Scientist: The target is a peptidase A2 domain-containing protein from Solanoideae, or possibly one domain of it: MVDFPREVDTPHVQLDIYSSKWDKSVQVIALMDTGAASTILNAAVIPDDKWISHFQNSSTPSKEILTTKLITKHPFVIKFFPGLQFRTKLLGSAVPGRDLIIGFDIYTKLMDRLERE

The starting design is a 65-residue minibinder: GYRLATVQVTVPDKNGNPVKVNVLVAINEKTGKFKYLSYYTEDGKRLDHEVIKKAVDKLQEELLQ

Computed backbone of the complex, before any changes:
Amino acid sequence: MVDFPREVDTPHVQLDIYSSKWDKSVQVIALMDTGAASTILNAAVIPDDKWISHFQNSSTPSKEILTTKLITKHPFVIKFFPGLQFRTKLLGSAVPGRDLIIGFDIYTKLMDRLERE
Amino acid sequence: GYRLATVQVTVPDKNGNPVKVNVLVAINEKTGKFKYLSYYTEDGKRLDHEVIKKAVDKLQEELLQ
């Protein structure tokens, strides 16, 4: 079956995240949303000992401001597939119903990578 | 630049059963060509990225005919 591409504002993707290659990766359902200024991980997705206190205001997919109170101690790898991944500390929030919101910060890194290839 | 889009393909899972997959691609705005990014299924099924990428590449070839 052949379908034509459809532009979507906030597509879903299955990604893997991990803090190091020796840790178990966690599969997350990510929402790609360039209306969110920052990438935000649901705090429940990884163990509590991976987080430290960090206060930051971020826009959400609904255009509201969210104050996040956590950031990961170490950078996490966000893996789209072998050969396409990004390493960054992740802001944490208790955002029910979502695992990960990929915001403009990762989107720009993704676009920069595509332009170089 | 590039813009994000979703295409649907059907690929076999590890047991050979057909699975409908939503694929996130980046479309080159100048050439219209696709770059594979990742995929999504409604039930969170794990699939082989290479199988899906090949299906997307084949779809792109058919659209260029």

How does it sit?

Colleague: All structures here, and all verdicts on whether binding rises, falls or holds, come from computation rather than measurement. The binder's first strand runs along the target's N-terminal loop, with Thr6 pairing backbones with target Arg6. Its third strand pairs through Tyr39 with target Gln14. Binder Tyr2, Leu4 and Leu37 lie against the target's C-terminal helix, while binder Lys35 and Arg46 form salt bridges with target Glu117 and Asp16, respectively.

Scientist: The first step changes binder Tyr36 to Phe and Tyr40 to His. What happens?

Colleague: Predicted binding is much weaker. These third-strand tyrosines originally rest against the target, Tyr36 on Phe81 and Tyr40 on His12 and Ile29. The variant cannot be placed reliably, so its contacts offer no explanation.

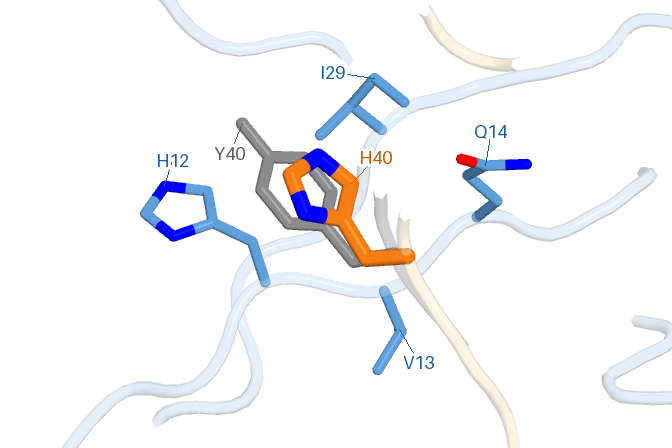
Tyr40 to His near target His12, Val13, Gln14 and Ile29, with the old side chain gray, the new one orange and target residues blue. Dashes in these pictures mark polar contacts in a single prediction; the discussion ignores those that don't recur across predictions.

Scientist: What about Ala5 to Val with Arg46 to Phe?

Colleague: That is predicted to destabilize the complex greatly. In the binder's loop, Phe46 still touches target Gln27, but cannot supply arginine's hydrogen bond to it or the salt bridge to target Asp16. First-strand Val5 loses alanine's faint contact. The missing charge is a plausible cause, though not isolated.

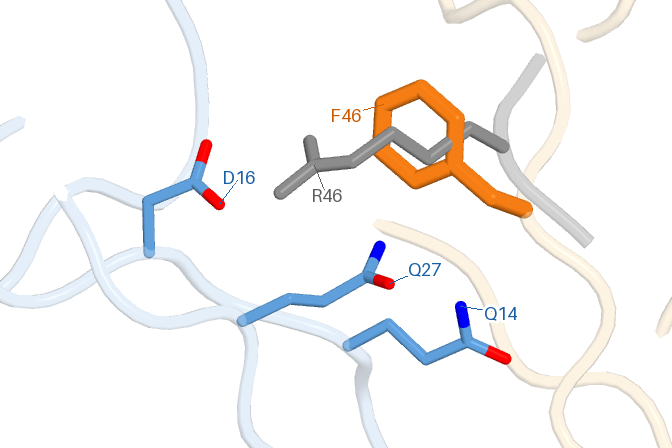
Arg46 to Phe beside target Gln14, Asp16 and Gln27.

Scientist: And Leu4 to Glu, Ala5 to Val and Leu63 to Asp?

Colleague: Together they are predicted to weaken binding. Glu4 stays against target Tyr107, but the binder's helix loses its hold on target Phe4 at position 63. Val5 makes no lasting contact, and backbone pairing with target Arg6 disappears. Carboxylates probably suit these greasy surfaces poorly.

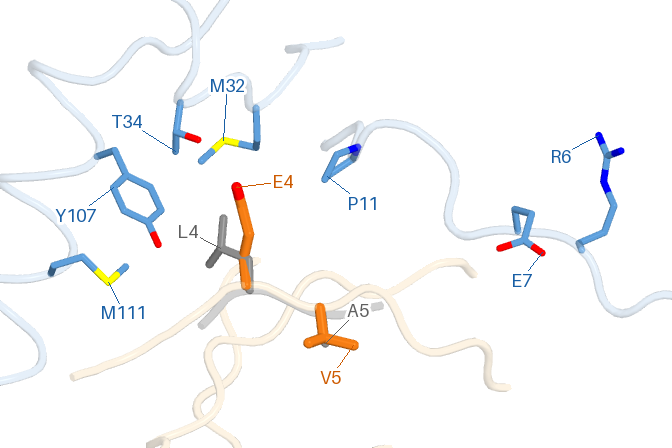
Leu4 to Glu and Ala5 to Val near target Arg6, Pro11, Met32 and Tyr107.

Scientist: How do Gln8 to Glu, Lys35 to Arg and Tyr39 to Gln fare?

Colleague: They are predicted to be very harmful. Arg35 preserves lysine's contacts, but Glu8 puts negative charge near target Asp3. Binder residues 39, 41 and 45 also lose hydrogen bonds to target Gln14, suggesting that the strand pairing loosens.

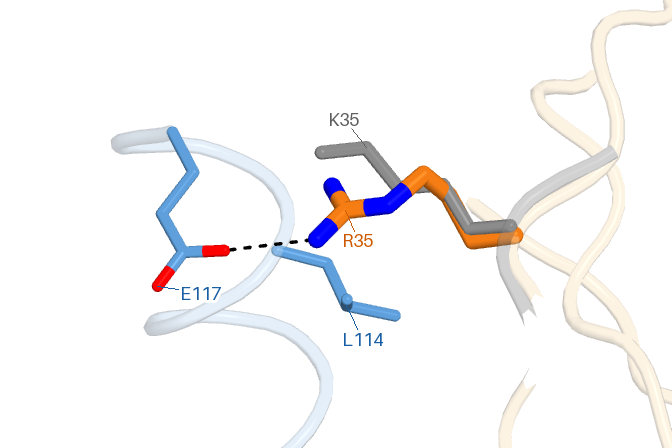
Lys35 to Arg beside target Leu114 and Glu117.

Scientist: Suppose Arg3 goes to Met, Leu37 to Ala and Arg46 to Lys.

Colleague: Predicted binding is far weaker, and the binder shifts. Ala37 no longer reaches target Leu110, Lys46 has no steady partner, and Met3 only grazes target Val8. Lost hydrophobic bulk and a lost salt bridge could both contribute.

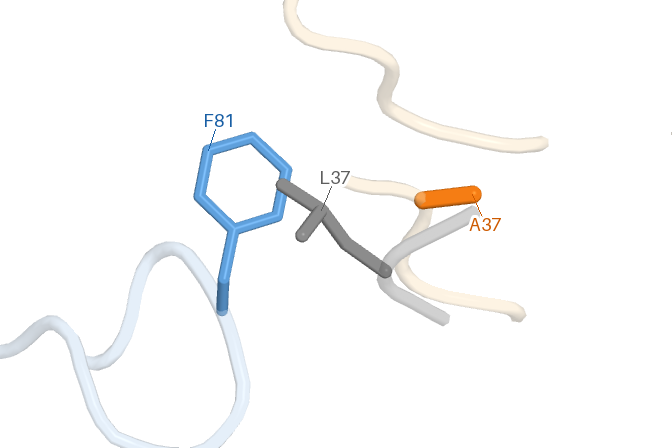
Leu37 to Ala near target Phe81, with the old binder laid onto the new pose.

Scientist: What of Tyr39 to His with Tyr40 to Ser?

Colleague: The pair is predicted to destabilize the complex severely. Ser40 touches target Gln14 in place of His12 and Ile29. Binder His39 and Thr41 fail to keep the hydrogen bonds to Gln14, so the strand pairing again seems disturbed.

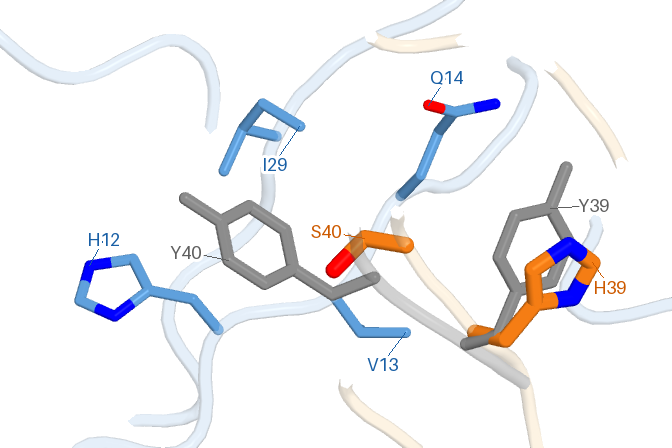
Tyr39 to His and Tyr40 to Ser near target His12, Val13, Gln14 and Ile29.

Scientist: And Tyr2 to Arg, Leu4 to Arg and Ala5 to Gly?

Colleague: They are predicted to weaken binding sharply, and no dependable arrangement emerges. Tyr2 originally covers target Leu114 and Glu115, and Leu4 meets target Tyr107. Charges against that largely hydrophobic helix face, or a floppier strand from glycine, might be responsible.

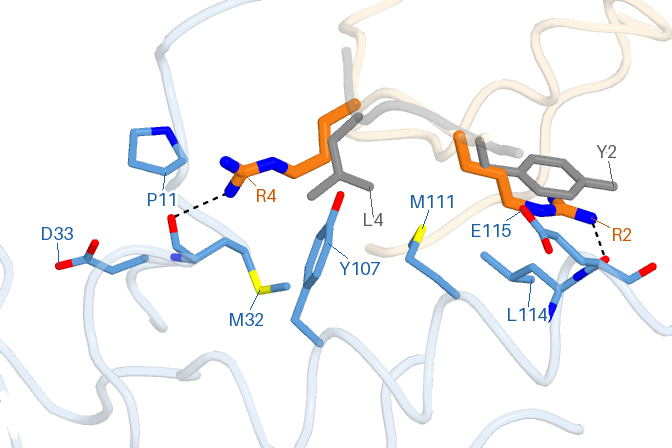
Tyr2 to Arg and Leu4 to Arg near target Tyr107, Met111, Leu114 and Glu115.

Scientist: What does Tyr40 to Ser do alone?

Colleague: It is predicted to be harmless, with no clear gain. Serine trades the ring's packing for a hydrogen bond to target His12's backbone and contact with target Val13. That implicates His39, alone or in combination, in the earlier pair's loss.

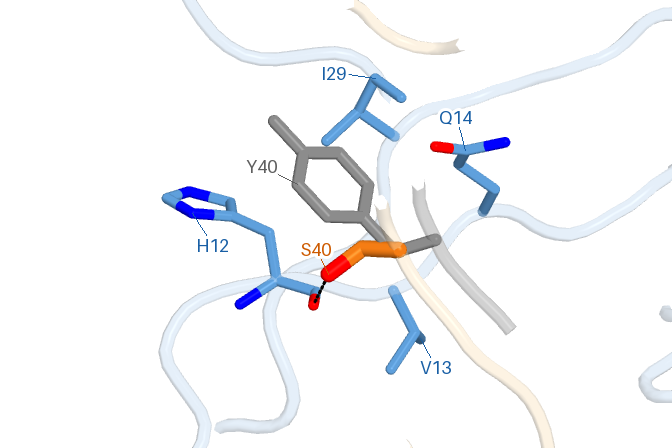
Tyr40 to Ser near target His12, Val13, Gln14 and Ile29.

Scientist: And Ser38 to Ala?

Colleague: This mutation is predicted to strengthen binding, and the variant becomes the reference. Third-strand Ala38 keeps contact with target Val13 while giving up serine's hydrogen bonds to the backbone of target Gln14 and Phe80. Binder Leu4 also gains target Met111. Perhaps those bonds do not repay the cost of taking a hydroxyl out of water.

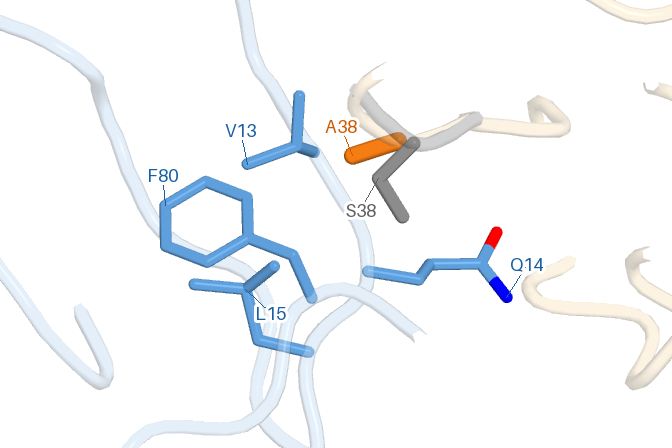
Ser38 to Ala among target Val13, Gln14, Leu15 and Phe80.

Scientist: With Ala38 in place, how does Arg46 to Lys fare?

Colleague: Predicted binding is weaker. Lysine retains the salt bridge to target Asp16 but neither hydrogen-bonds nor packs with target Gln27. Arginine's broad guanidinium group seems better at engaging both.

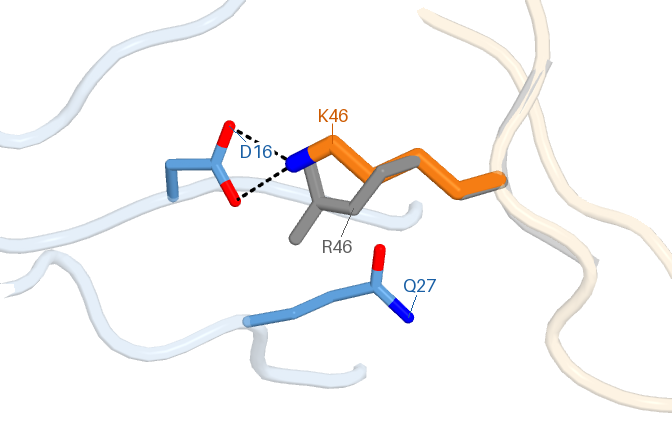
Arg46 to Lys beside target Asp16 and Gln27.

Scientist: What about Leu24 to Gln?

Colleague: Predicted binding is about the same, so the reference stays. On the second strand, Gln24 keeps target Val13 but loses target Pro11, and backbone pairing with target Arg6 lapses. The contacts don't explain why this costs so little.

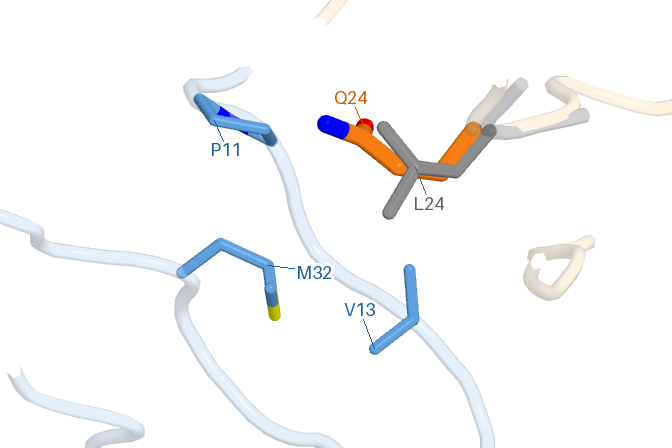
Leu24 to Gln near target Pro11, Val13 and Met32.

Scientist: And Leu37 to Phe with Gly44 to Arg?

Colleague: They are predicted to be very harmful. Phe37 adds target Phe80 and Leu84 to leucine's partners, Leu110 and Leu114. Arg44 meets target Ile29, but binder residues 44 and 46 lose their hydrogen bonds to target Gln27. The ring may crowd its pocket, or the loop may need glycine's flexibility.

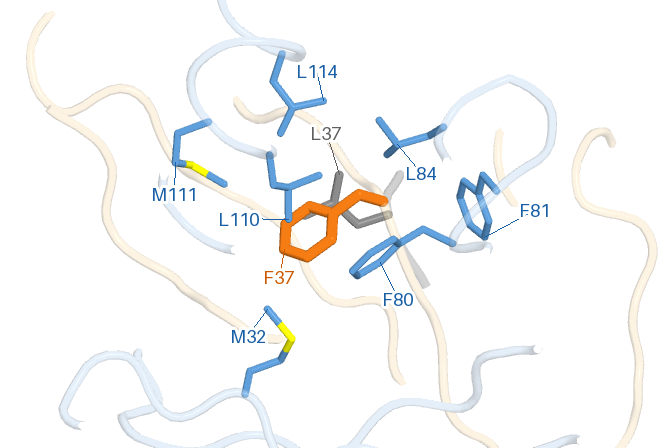
Leu37 to Phe among target Phe80, Leu84, Leu110 and Leu114.

Scientist: How about Leu37 to Ala, Arg46 to Leu and Leu59 to Arg?

Colleague: Predicted binding falls steeply, and the binder's placement is uncertain. This step removes the leucine against target Leu110 and Leu114 and the charge facing target Asp16; either could matter. In the reference, helix residue Leu59 only brushes target Asp3.

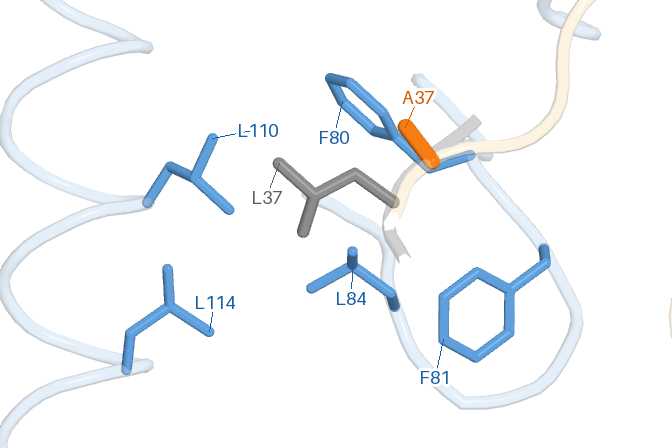
Leu37 to Ala near target Phe81, Leu110 and Leu114, with the variant laid onto the earlier design's pose.

Scientist: And Thr41 to Val with Leu59 to Met?

Colleague: That is predicted to destabilize the complex. Val41 lacks threonine's hydroxyl and loses its hydrogen bonds to target Gln14, instead touching Gln14 and Ile29 and pairing backbones with target His12. Binder Gly44 and Lys45 lose hydrogen bonds too. Met59 makes no steady contact, so I suspect the rearranged loop.

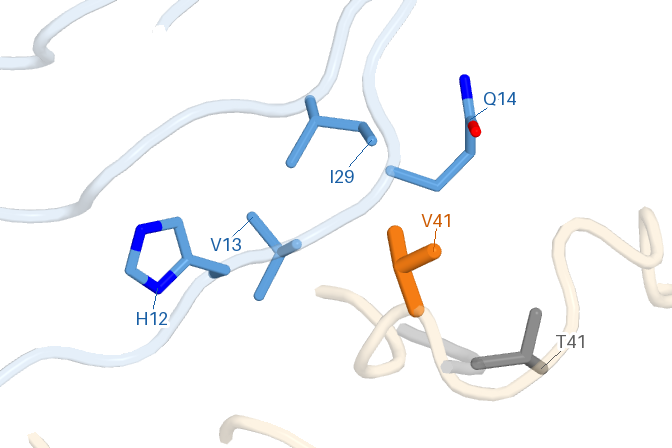
Thr41 to Val near target His12, Val13, Gln14 and Ile29.

Scientist: What comes of Ala26 to Gly, Tyr36 to Phe and Arg46 to Lys?

Colleague: The set is predicted to be neutral and is not kept. Gly26, like alanine, only skims target Leu114, and Phe36 still meets target Phe81. Lys46 touches target Gln27 without bridging to Asp16. Since lysine alone is predicted to hurt, something may compensate, possibly binder Lys35's new hydrogen bond to target Glu117's backbone.

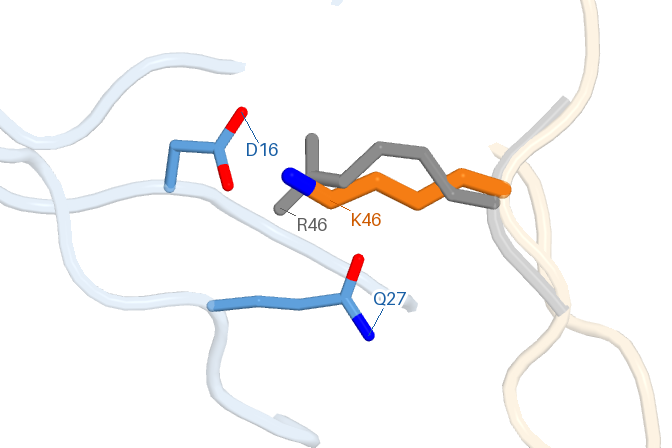
Arg46 to Lys near target Asp16 and Gln27.

Scientist: And Ile27 to Trp with Lys35 to Arg?

Colleague: These are predicted to stabilize the complex, and both enter the reference. Second-strand Trp27 keeps contact with target Pro5, and aromatic rings often stack well on proline. Arg35 preserves the contact with target Leu114 and salt bridge to Glu117. Binder Leu4 swaps target Met111 for Met32, and binder Leu63 gains target Val2. Neither mutation can take sole credit.

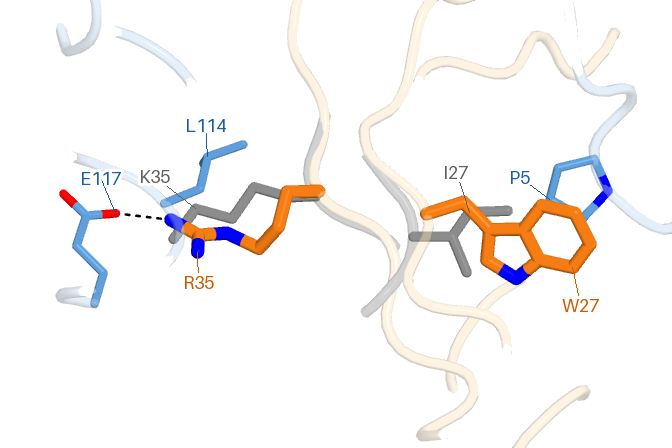
Ile27 to Trp and Lys35 to Arg with target Pro5, Leu114 and Glu117.

Scientist: What does Gln8 to Glu do by itself?

Colleague: Predicted binding is essentially unchanged, so the reference stands. Gln8 has no steady partner by now, and Glu8 sits near the like-charged target Asp3. Water may screen that repulsion. With Arg35 also accepted, Gln39 becomes the likeliest cause of that earlier trio's loss.

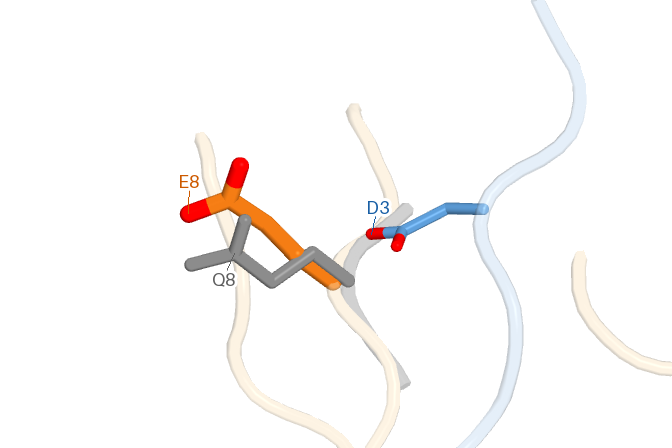
Gln8 to Glu beside target Asp3.

Scientist: And Trp27 to Val, Tyr39 to Gln and Glu62 to Leu?

Colleague: They are predicted to weaken binding greatly, leaving no trustworthy pose. The tryptophan against target Pro5 and the tyrosine at target Gln14 both go, while helix residue Glu62 has little contact to lose. Another Tyr39 replacement is suggestive, but not decisive.

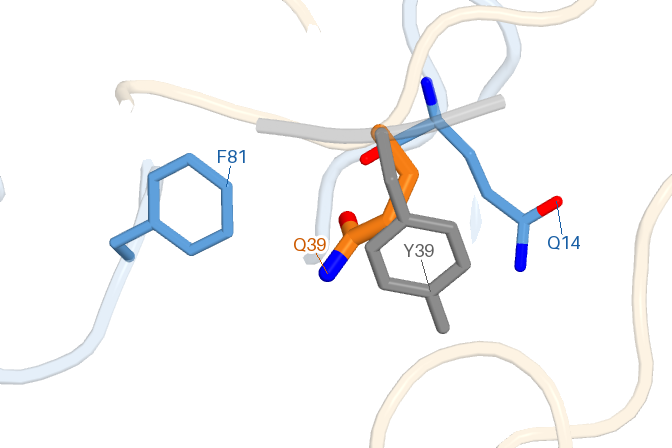
Tyr39 to Gln near target Gln14 and Phe81.

Scientist: What about Thr6 to Met, Asn28 to Arg and Phe34 to Met?

Colleague: The combination is predicted to be helpful and becomes the reference. Met6 keeps the backbone pairing with target Arg6 and extends its packing from target Val8 to Pro11. Arg28 forms a salt bridge with target Glu115, where asparagine had no partner. These gains may outweigh Met34's fainter contact with target Pro5 and the hydrogen bonds to target Gln27 lost by binder Gly44 and Arg46.

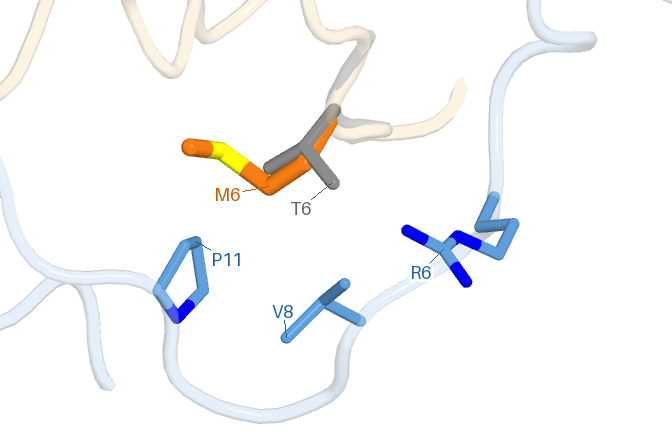
Thr6 to Met beside target Arg6, Val8 and Pro11.

Scientist: Which design is best overall?

Colleague: That one, with predicted binding much stronger than at the start and a confidently modelled interface. It carries Met6, Trp27, Arg28, Met34, Arg35 and Ala38: GYRLAMVQVTVPDKNGNPVKVNVLVAWREKTGKMRYLAYYTEDGKRLDHEVIKKAVDKLQEELLQ

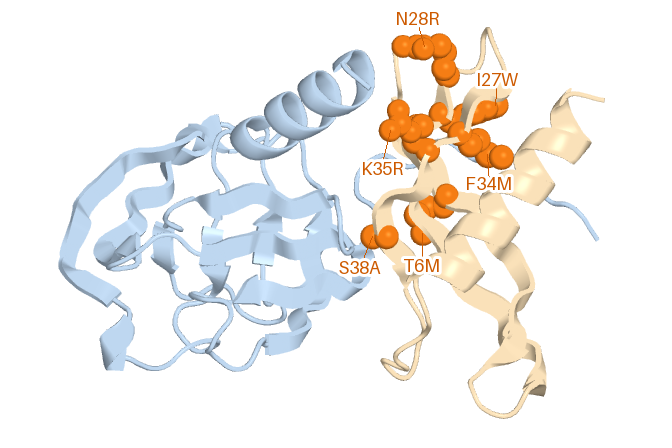
The final complex, with the target pale blue, the binder pale orange and side chains that differ from the start as orange spheres.

Scientist: So what does this target want from a binder?

Colleague: The predictions favor backbone pairing with target Arg6 and Gln14, supported by hydrophobic packing. On the binder, that means leucines at 4 and 37 against the target's helix and a small alanine at 38 against target Val13. Tyr39 and the hydroxyl-bearing Thr41 appear to support the pairing at Gln14. Trp27 against target Pro5 and Met6 against target Pro11 also look favorable, though each arrives with other mutations.

They favor arginines at binder positions 28, 35 and 46, facing target Glu115, Glu117 and Asp16, respectively, with only 46 tested alone. Binder positions 8, 24 and 40 accept certain polar replacements. On the evidence of combined mutations, the predictions disfavor charging Leu4, resizing Leu37, replacing Tyr39 and removing the positive charge at 46.